The target is the cupin domain-containing protein WbuC, a cupin-fold metalloprotein from Enterobacteriaceae. Its binding site spans several strands and their neighbouring loops, mixing aromatic, aliphatic and charged side chains. The binder is a 116-residue nanobody.

Target sequence: MTFKLLDFNLNNELKANAKKNERLRYHLNLHGSYNESVQRIIISLMRGTYIPPHYHEFKYQWEYFNVISGNICVIIFDQNGTVIEKFKLGQNTGAYGVEFSSNTIHTILCESEHSIILELKEGPFIPSKAKVIPSWAPDEQYCTYSRAEIVSVLEKIKPGQNLPEALLEQEL

Starting binder sequence: EVQLVESGGGLVQPGRSLTLSCAASGFTFSDYNMGWYRQAPGKQRELVAAIIESIIDYADSVKGRFTISRDNAKNSIYLQMNSLRPEDTALYYCAADEVYLWGYYWGQGTQVTVSS

The predicted pose of the binder on its target:
């Protein structure tokens, strides 16, 4: 019987990998194959990373996030890009995890310098049924806004405000 | 820096075959998942075929007709398209991503037109 210890040496390695990655984040898959029935991902996030708002359309596609270290902010949107909920997870927030049902449009921000989260999702991964990015969500690589601009807007946006409108207002 | 360059598109008659190629540079090819997407005029971009580690998946509309393959030595992926139909007419894009296949890097696309 073999085990894998998740410890502070790993966390330091994960921080270094996220820091040098152009996306400012790094994913460690604990599953040996995308065919496994339980997908377990450790996600290392640097402040400034941008994860486009997204959702999963099939009922079995729940997502679970648990904060291992640091602080993150969760933002939930309606179909038009208006913020419905915004809340924090991590130390001194009173909350340590969240589970999303399918069709919940969400993103997360890293609020501390560095954060580590555990993501759980049901497998197997089926590429033709991958996540959906709403048309109003800025593409991570190919859009008119820089990552810094998008993250700055997301950090300030509040429930009731619309992300596309807030991005346009930033230009003025 | 990172580039994905598609080639092999063209005008062909229904029932014929084409092979698309995508040459990648600027990243460690073996660490990335790869796939083909297509976009017809007035439609959303859709996944055609993906190769993710040992998993290969296809859109239902192309199963049995299209085959994706990967050559790590040449930093390339290919799409063999057999029994082409007019509805396969689209701009075909190569995509790459580190985790799953969510389309972080894209090529400029190669046009495939199937008409008599």
């Amino acid at each position: 019987m073999t085990f894998k210890l998740l410890d502070f040496n790993l966390n330091n390695e994960l921080k270094a990998n996220a820091k040098k990655n152009e996306r400012l984040r790094y994913h460690l898959n604990l599953h040996g194959s995308y065919n496994e029935s339980v997908q377990r991902i450790i996600i290392s996030l640097m402040r400034g990373t941008y994860i486009p708002p997204h959702y999963h359309e099939f009922k079995y596609q729940w997502e679970y996030f648990n904060v291992i270290s640091g602080n993150i902010c969760v933002i939930i949107f309606d179909q038009n890009g208006t913020v419905i909920e915004k809340f924090k997870l991590g130390q001194n927030t009173g909350a340590y995890g969240v589970e999303f049902s399918s069709n919940t449009i969400h993103t997360i921000l890293c609020e501390s310098e560095h954060s580590i989260i555990l993501e759980l999702k049901e497998g197997p991964f089926i590429p033709s049924k991958a996540k959906v990015i709403p048309s109003w969500a800025p593409d991570e690589q190919y859009c008119t806004y820089s990552r810094a601009e998008i993250v700055s807007v997301l950090e300030k946006i509040k429930p009731g405000q619309n992300l596309p409108e807030a991005l346009l207002e930033q230009e003025l | 820096e990172v580039q994905l360059v598609e080639s092999g598109g063209g005008l062909v008659q229904p029932g014929r075959s084409l092979t698309l190629s995508c040459a990648a540079s600027g990243f460690t090819f073996s660490d990335y998942n790869m796939g083909w997407y297509r976009q017809a005029p007035g439609k959303q971009r859709e996944l055609v075929a993906a190769i993710i580690e040992s998993i290969i998946d296809y859109a239902d509309s192309v199963k049995g007709r299209f085959t994706i393959s990967r050559d790590n030595a040449k930093n390339s992926i290919y799409l063999q398209m057999n029994s082409l139909r007019p509805e396969d007419t689209a701009l075909y894009y190569c995509a790459a991503d580190e985790v799953y296949l969510w389309g972080y890097y894209w090529g400029q696309g190669t046009q495939v037109t199937v008409s008599s």

All structures and outcomes here come from computation rather than measurement. Numbering runs sequentially along each chain, not by an antibody scheme. Each mutant is compared with the parent sequence, the best design up to that point.

Initially, the binder's CDR2 loop lies against target Tyr34, Asn35, Phe125, Pro127 and Ser128. Its CDR3 loop also meets Tyr34 and Phe125 and extends to target residues including Glu22, Arg23, His27, Lys131 and Gln141.

## Mutant 1

The binder with p.Tyr100Arg and p.Trp102Tyr is predicted to bind far less avidly than the parent sequence. In the parent's CDR3, Tyr100 rests against target Tyr34 and Phe125 and hydrogen-bonds to Gln39, while Trp102 meets target Lys131. The mutant cannot be placed reliably, so lost aromatic packing is only a possible cause.

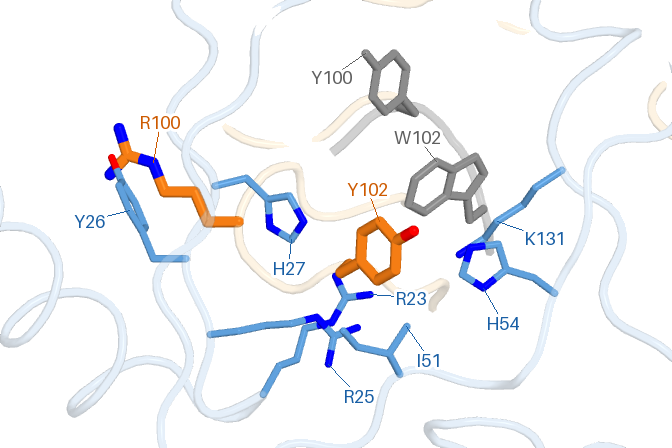
Mutations p.Tyr100Arg and p.Trp102Tyr are overlaid on the parent pose near target His27 and Lys131, with old side chains gray, new ones orange and target residues blue. The close-ups each come from a single predicted structure, whose polar contacts are dashed; some don't hold up in repeat predictions, and the text doesn't count them.

## Mutant 2

Binding is modelled for p.Ile52Met, p.Asp57Glu and p.Leu101Trp, which together hurt it. In CDR2, Met52 keeps the isoleucine's partners, but the longer Glu57 loses the hydrogen bond to the backbone of target Ser128. In CDR3, Trp101 gains target His27, Ile51 and Lys131. These contacts do not readily explain the decline.

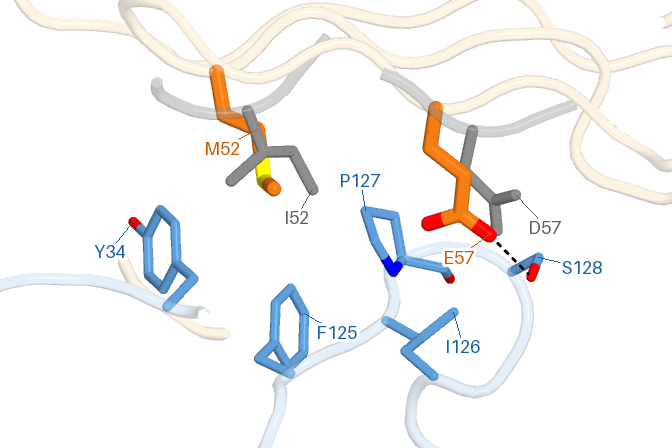
Mutations p.Asp57Glu and p.Ile52Met beside target Tyr34, Phe125, Pro127 and Ser128.

## Mutant 3

The complex bearing p.Asn33Val is predicted to be tighter, and the mutation is carried forward. In CDR1, Asn33 only grazes target Tyr34, whereas valine sits against Phe125 and Pro127. A small hydrophobic group plausibly suits these rings better than an amide. The pose also shifts, and binder Asp97 switches its salt bridge from target Arg23 to Lys131.

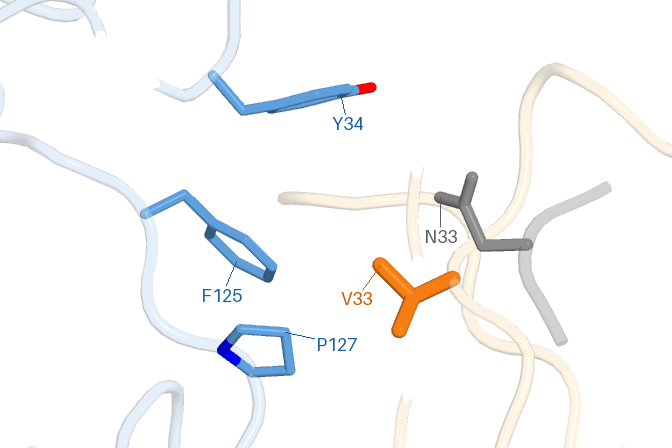
Mutation p.Asn33Val beside target Tyr34, Phe125 and Pro127.

## Mutant 4

Given p.Ile52Val and p.Tyr105Trp, the binder is now expected to bind more readily, and both are retained. Val52 keeps target Tyr34 but releases Phe125. In CDR3, Tyr105 meets only target Arg23 in the shifted pose, while tryptophan spans Glu22, Arg23 and Gln141. Its broader ring may supply the gain, although this mutant does not separate the two mutations.

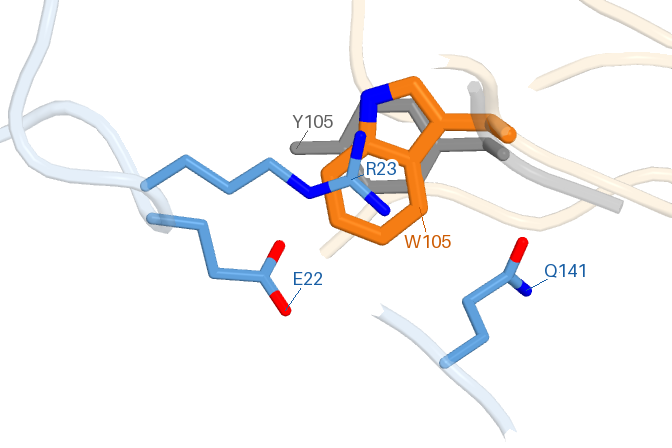
Mutation p.Tyr105Trp beside target Glu22, Arg23 and Gln141.

## Mutant 5

The binder with p.Asp31Glu, p.Ala50Gln and p.Gly103Met is expected to bind much less avidly. Binder positions 31 and 50 keep their contacts with target Tyr34 and Pro127, respectively. In CDR3, Met103 presses against target Arg23 and Arg25, which glycine only skims, and binder Glu98 loses its salt bridges to both. The added bulk may disrupt this charge pairing.

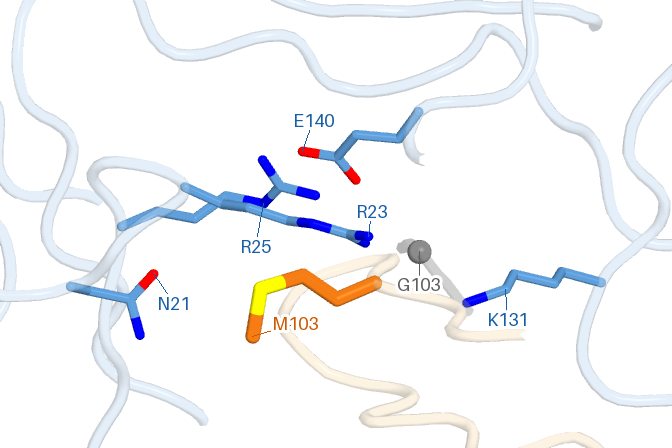
Mutation p.Gly103Met among target Arg23, Arg25, Lys131 and Glu140.

## Mutant 6

Binding is computed for p.Glu53Leu, p.Glu98Tyr and p.Tyr104Ser, which impair it severely. In CDR2, Leu53 cannot reproduce the glutamate's hydrogen bond to the backbone of target Tyr34. Tyr98 trades salt bridges with target Arg23 and Arg25 for packing against Tyr26 and His27. Further along CDR3, the small Ser104 gives up target Lys131 and Ile133. Any of these losses could contribute.

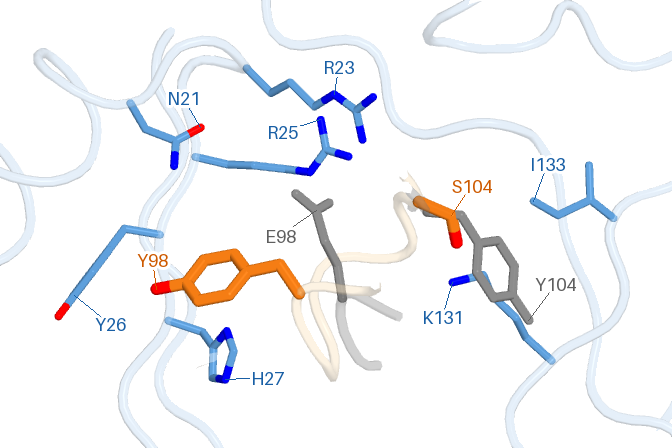
Mutations p.Tyr104Ser and p.Glu98Tyr near target Arg23, Arg25, His27, Lys131 and Ile133.

## Mutant 7

The modelled complex bearing p.Gly103Tyr and p.Trp105Val is far looser than the parent's. Tyr103 lies against target Arg23 and Glu140 and hydrogen-bonds to Gln141, but Val105 retains only a glancing contact with Gln141. A ring added at binder position 103 apparently cannot replace the one removed at 105, and may itself strain the loop.

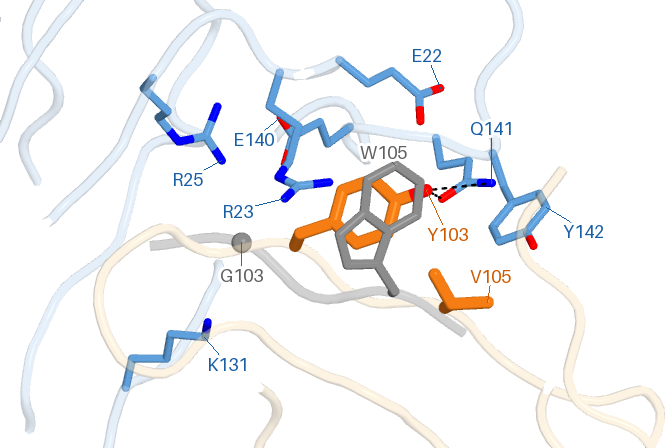
Mutations p.Gly103Tyr and p.Trp105Val near target Glu22, Arg23, Glu140 and Gln141.

## Mutant 8

Carrying p.Asp31Lys, the binder is predicted to bind about as before, so the parent sequence stands. This CDR1 residue hydrogen-bonds to target Tyr34 through its own backbone both before and after the change, which probably explains why charge reversal is tolerated.

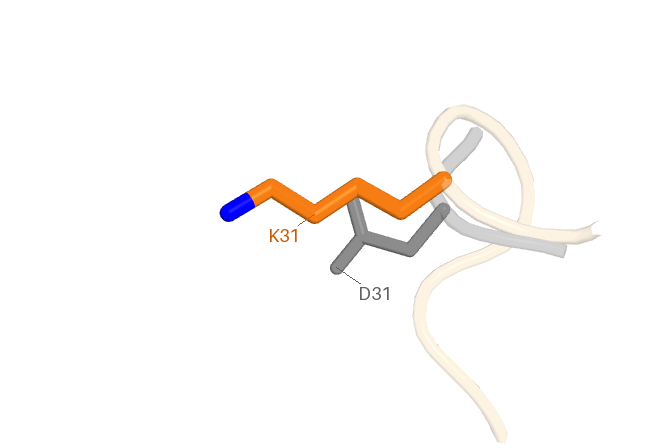
Mutation p.Asp31Lys, with no target residue near enough to be drawn.

## Mutant 9

The binder with p.Ser54Thr and p.Tyr104Gln is predicted to bind far less avidly. Position 54 in CDR2 remains at the fringe of target Asn35. Gln104 preserves its backbone hydrogen bond to target Arg23 but loses the ring's packing against Lys131 and Ile133. As with serine, the backbone bond alone seems insufficient, though CDR1 contacts with target Tyr34 also disappear.

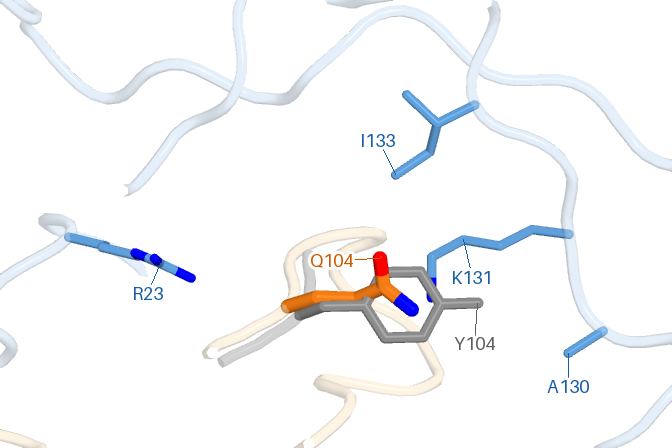
Mutation p.Tyr104Gln beside target Arg23, Lys131 and Ile133.

## Mutant 10

Binding is modelled for p.Asp97Ser and p.Tyr100Ala, which weaken it. By this stage, binder Tyr100 nestles among target His27, Asn29, His31, Tyr34, Ile41 and Lys121, hydrogen-bonding to His31 and Gln39. Alanine reaches only His27 and Ile41. Ser97 forfeits the salt bridge to target Lys131, and binder Glu98 loses its bridges too, so both packing and electrostatics probably suffer.

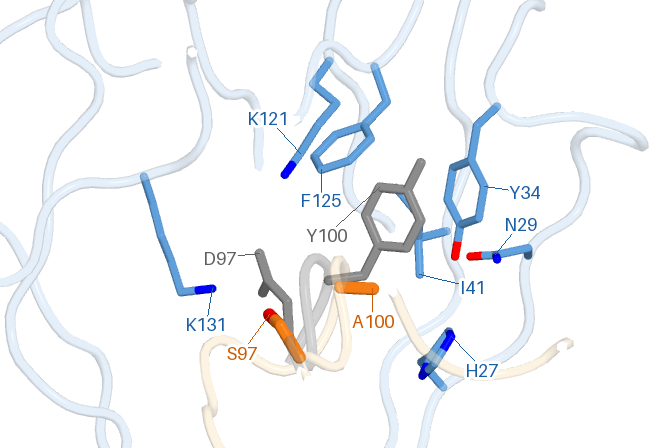
Mutations p.Tyr100Ala and p.Asp97Ser near target His27, Tyr34, Ile41 and Lys131.

## Mutant 11

The complex bearing p.Gly103Ser, p.Tyr104Leu and p.Trp105Tyr is expected to be looser. Ser103 and Tyr105 each add a hydrogen bond to target Arg23. However, Leu104 loses target Lys131 and Ile133, Tyr105 loses target Glu22 and Gln141, and binder Glu98 no longer pairs with the arginines. The new polar contacts appear not to compensate.

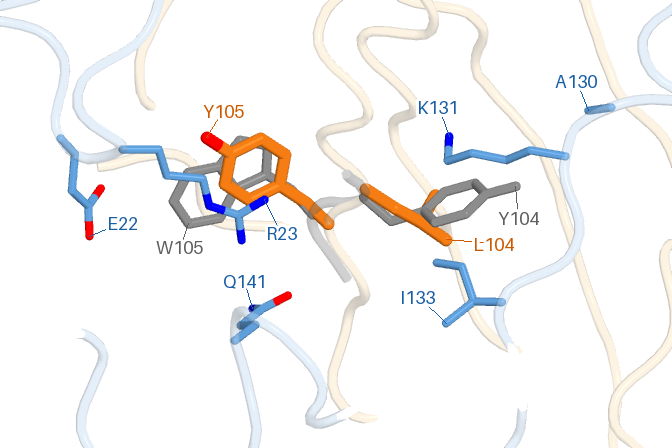
Mutations p.Tyr104Leu and p.Trp105Tyr near target Arg23, Lys131, Ile133 and Gln141.

## Mutant 12

Given p.Asp31Lys, p.Val33Leu and p.Trp105Tyr, the binder is now predicted to bind less readily. Leu33 keeps target Phe125 but exchanges Tyr34 for Pro127, and binder positions 31 and 53 lose their hydrogen bonds with Tyr34. Tyr105 covers only target Arg23. Because p.Asp31Lys is neutral alone, the larger residue at 33 and the smaller ring at 105 are the likelier causes.

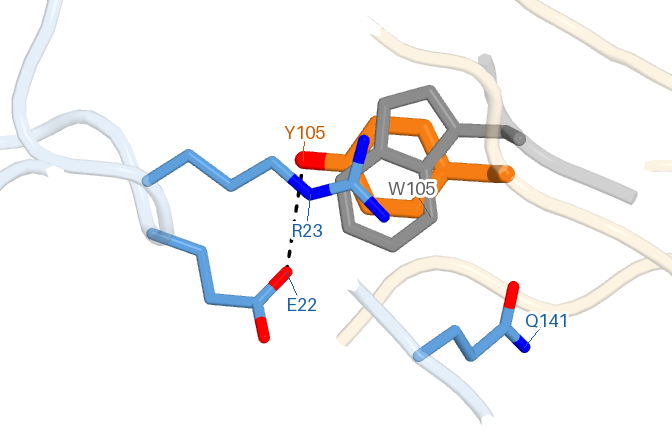
Mutation p.Trp105Tyr beside target Glu22, Arg23 and Gln141.

## Mutant 13

The binder with p.Phe29Val, p.Asp31Lys and p.Asp57Phe is expected to bind more avidly and becomes the parent sequence. Phe57 surrenders the aspartate's hydrogen bonds to target Ser128 but stays against Pro127 and Ser128, and binder framework residue Leu47 regains Pro127. In CDR1, position 29 has no stable target contact before or after, and Lys31 merely brushes target Tyr34. Aromatic rings pack well against proline, making Phe57 a plausible contributor, although it is not tested alone.

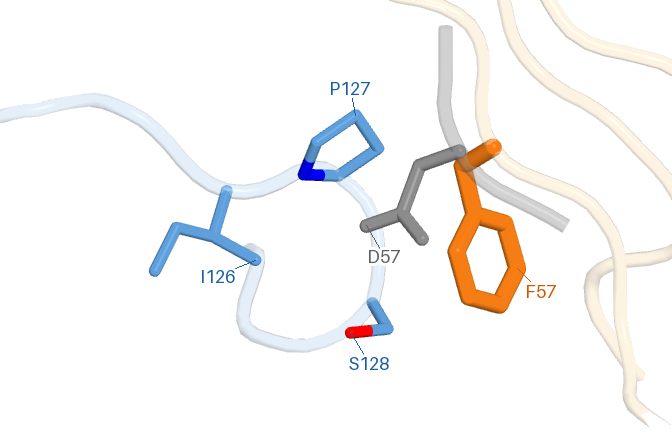
Mutation p.Asp57Phe beside target Ile126, Pro127 and Ser128.

## Mutant 14

Binding is computed for p.Val33Asn, p.Ile55Leu and p.Tyr100Arg, which hurt it greatly. No trustworthy pose emerges, so only the old contacts offer guidance. Asn33 reverses the favourable valine substitution beside target Phe125, and Leu55 alters a CDR2 side chain touching target Asn35. Arg100 replaces a well-enclosed ring with a positive charge that target Lys121 might repel.

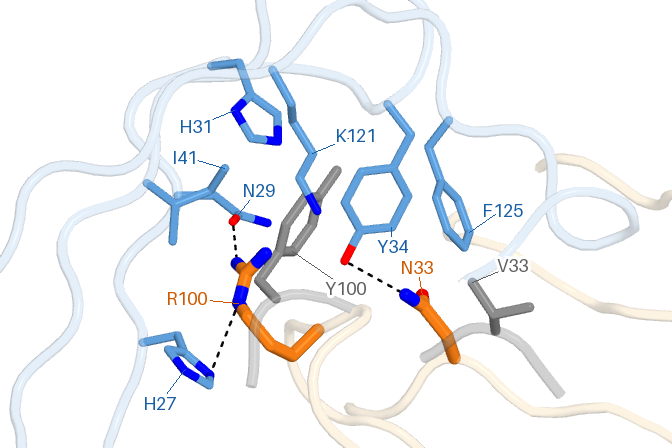
Mutations p.Tyr100Arg and p.Val33Asn near target His27, Tyr34, Lys121 and Phe125.

## Mutant 15

The complex bearing p.Asp97Lys, p.Glu98Arg and p.Tyr104Val is predicted to be much looser, and its geometry is uncertain. In the parent, Asp97 pairs with target Lys131 and Glu98 with target Arg23. Reversing both charges probably turns attraction into repulsion, while Val104 removes the ring that covers target Lys131 and Ile133.

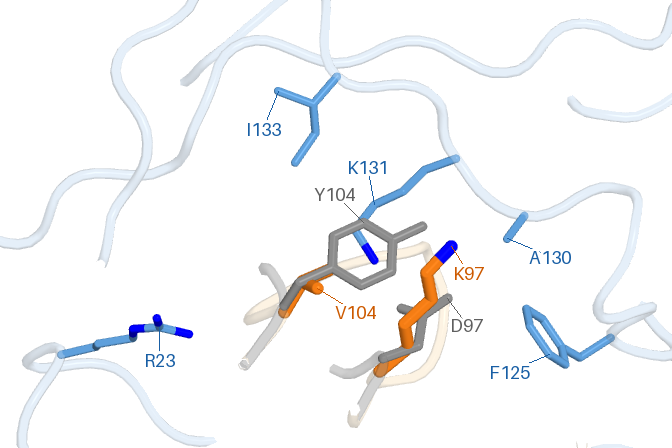
Mutations p.Asp97Lys and p.Tyr104Val overlaid on the parent pose near target Arg23, Lys131 and Ile133.

## Mutant 16

Carrying p.Trp105Tyr alone, the binder is expected to bind less readily. Tyrosine hydrogen-bonds to target Glu22 and Arg23 and still rests on Arg23, but loses the packing against Glu22 and Gln141. This mutant isolates binder position 105 and suggests that the indole's breadth is worth more here than added hydrogen bonds.

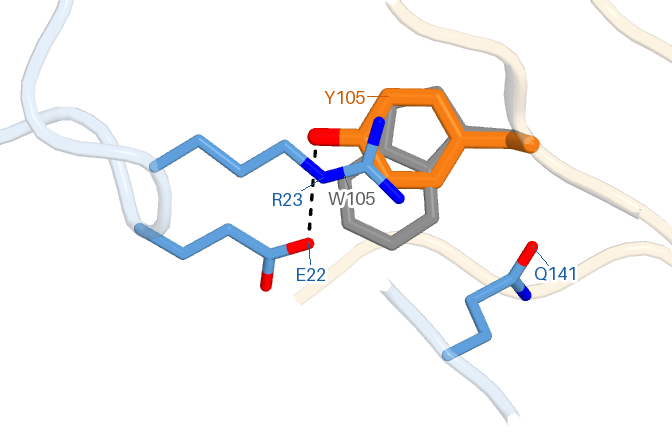
Mutation p.Trp105Tyr with target Glu22, Arg23 and Gln141.

## Mutant 17

The binder with p.Glu53Arg and p.Ile55Val is predicted to bind far less avidly. In the parent, Glu53 lies along target Ser33 and Tyr34 and hydrogen-bonds to the latter's backbone, while Ile55 meets target Asn35. An arginine side chain cannot accept a hydrogen bond, and valine has less reach. Without a dependable model of the complex, both explanations remain tentative.

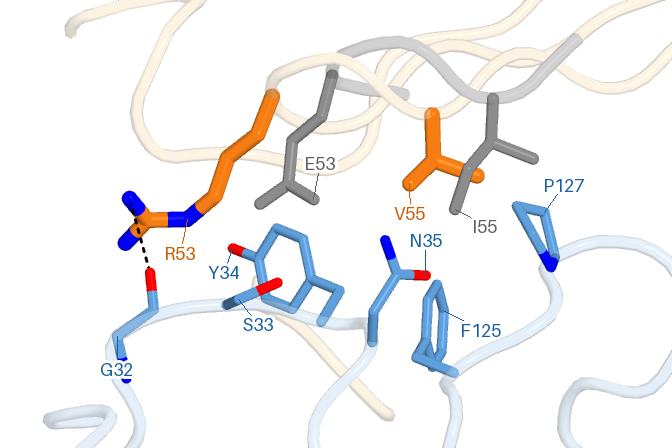
Mutations p.Glu53Arg and p.Ile55Val near target Ser33, Tyr34 and Asn35.

## Mutant 18

Binding is modelled for p.Ile55Leu, p.Leu101Val and p.Tyr104Phe, which reduce it. Leu55 still meets target Asn35, and the shorter Val101 keeps target Arg25 and His27 but loses Tyr26. Phe104 preserves packing against target Lys131 and Ile133 but lacks the hydroxyl that bonds to the Lys131 backbone. Either CDR3 loss could account for the decline.

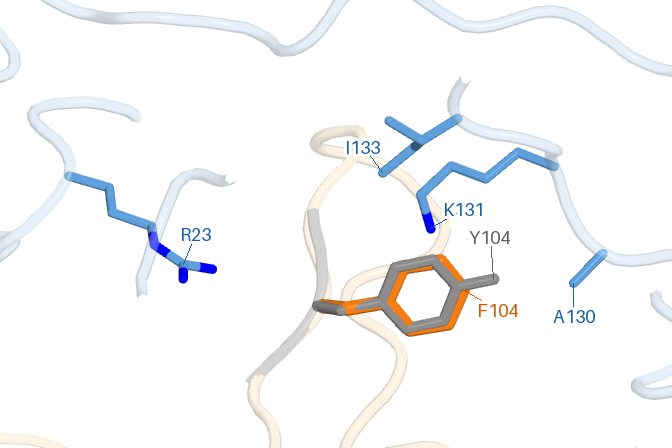
Mutation p.Tyr104Phe beside target Arg23, Lys131 and Ile133.

## Best design and target preferences

Mutant 13 is the best design overall, with predicted binding far better than that of the starting nanobody and a confidently modelled interface. It carries p.Phe29Val, p.Asp31Lys, p.Asn33Val, p.Ile52Val, p.Asp57Phe and p.Tyr105Trp.

Final binder sequence: EVQLVESGGGLVQPGRSLTLSCAASGFTVSKYVMGWYRQAPGKQRELVAAIVESIIFYADSVKGRFTISRDNAKNSIYLQMNSLRPEDTALYYCAADEVYLWGYWWGQGTQVTVSS

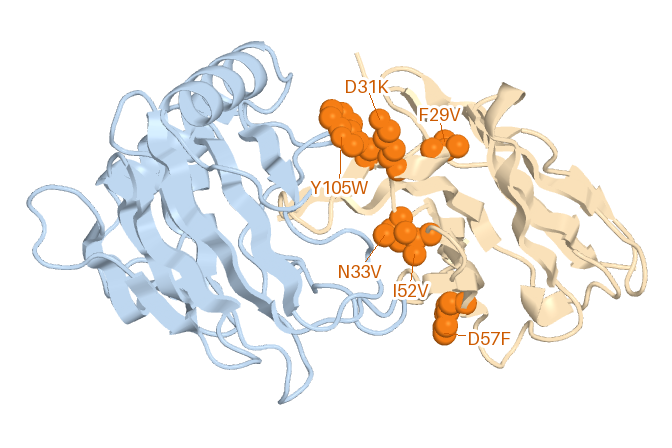
The final complex, with the target pale blue, the binder pale orange and side chains that differ from the start as orange spheres.

The predictions favour an interface carried largely by an aromatic CDR3. The clearest preference is for tryptophan at 105, across target Glu22, Arg23 and Gln141. Combined mutations also support tyrosine at 100, between target His27, Tyr34 and Ile41, and at 104, against target Lys131 and Ile133, each supplying both packing and hydrogen bonding. Binder Leu101 follows target Arg25 to His27. Binder Trp102 ends up among target Ile43, Ile51, His54, Phe65 and Ile108, though its contribution is never isolated. Acidic residues at binder positions 97 and 98 complement target Lys131 and Arg23.

Outside CDR3, the predictions favour hydrophobic cover for target Tyr34, Phe125 and Pro127. Valine at binder position 33 helps on its own, while Val52 and Phe57 belong to favourable combinations. Binder Glu53 provides an acceptor for the target backbone, and position 31 tolerates either charge.

The changes to avoid, judged mostly from combined mutations, are positive charge at binder positions 53, 97, 98 and 100, replacement of Gly103, and smaller side chains at 100, 104 and 105.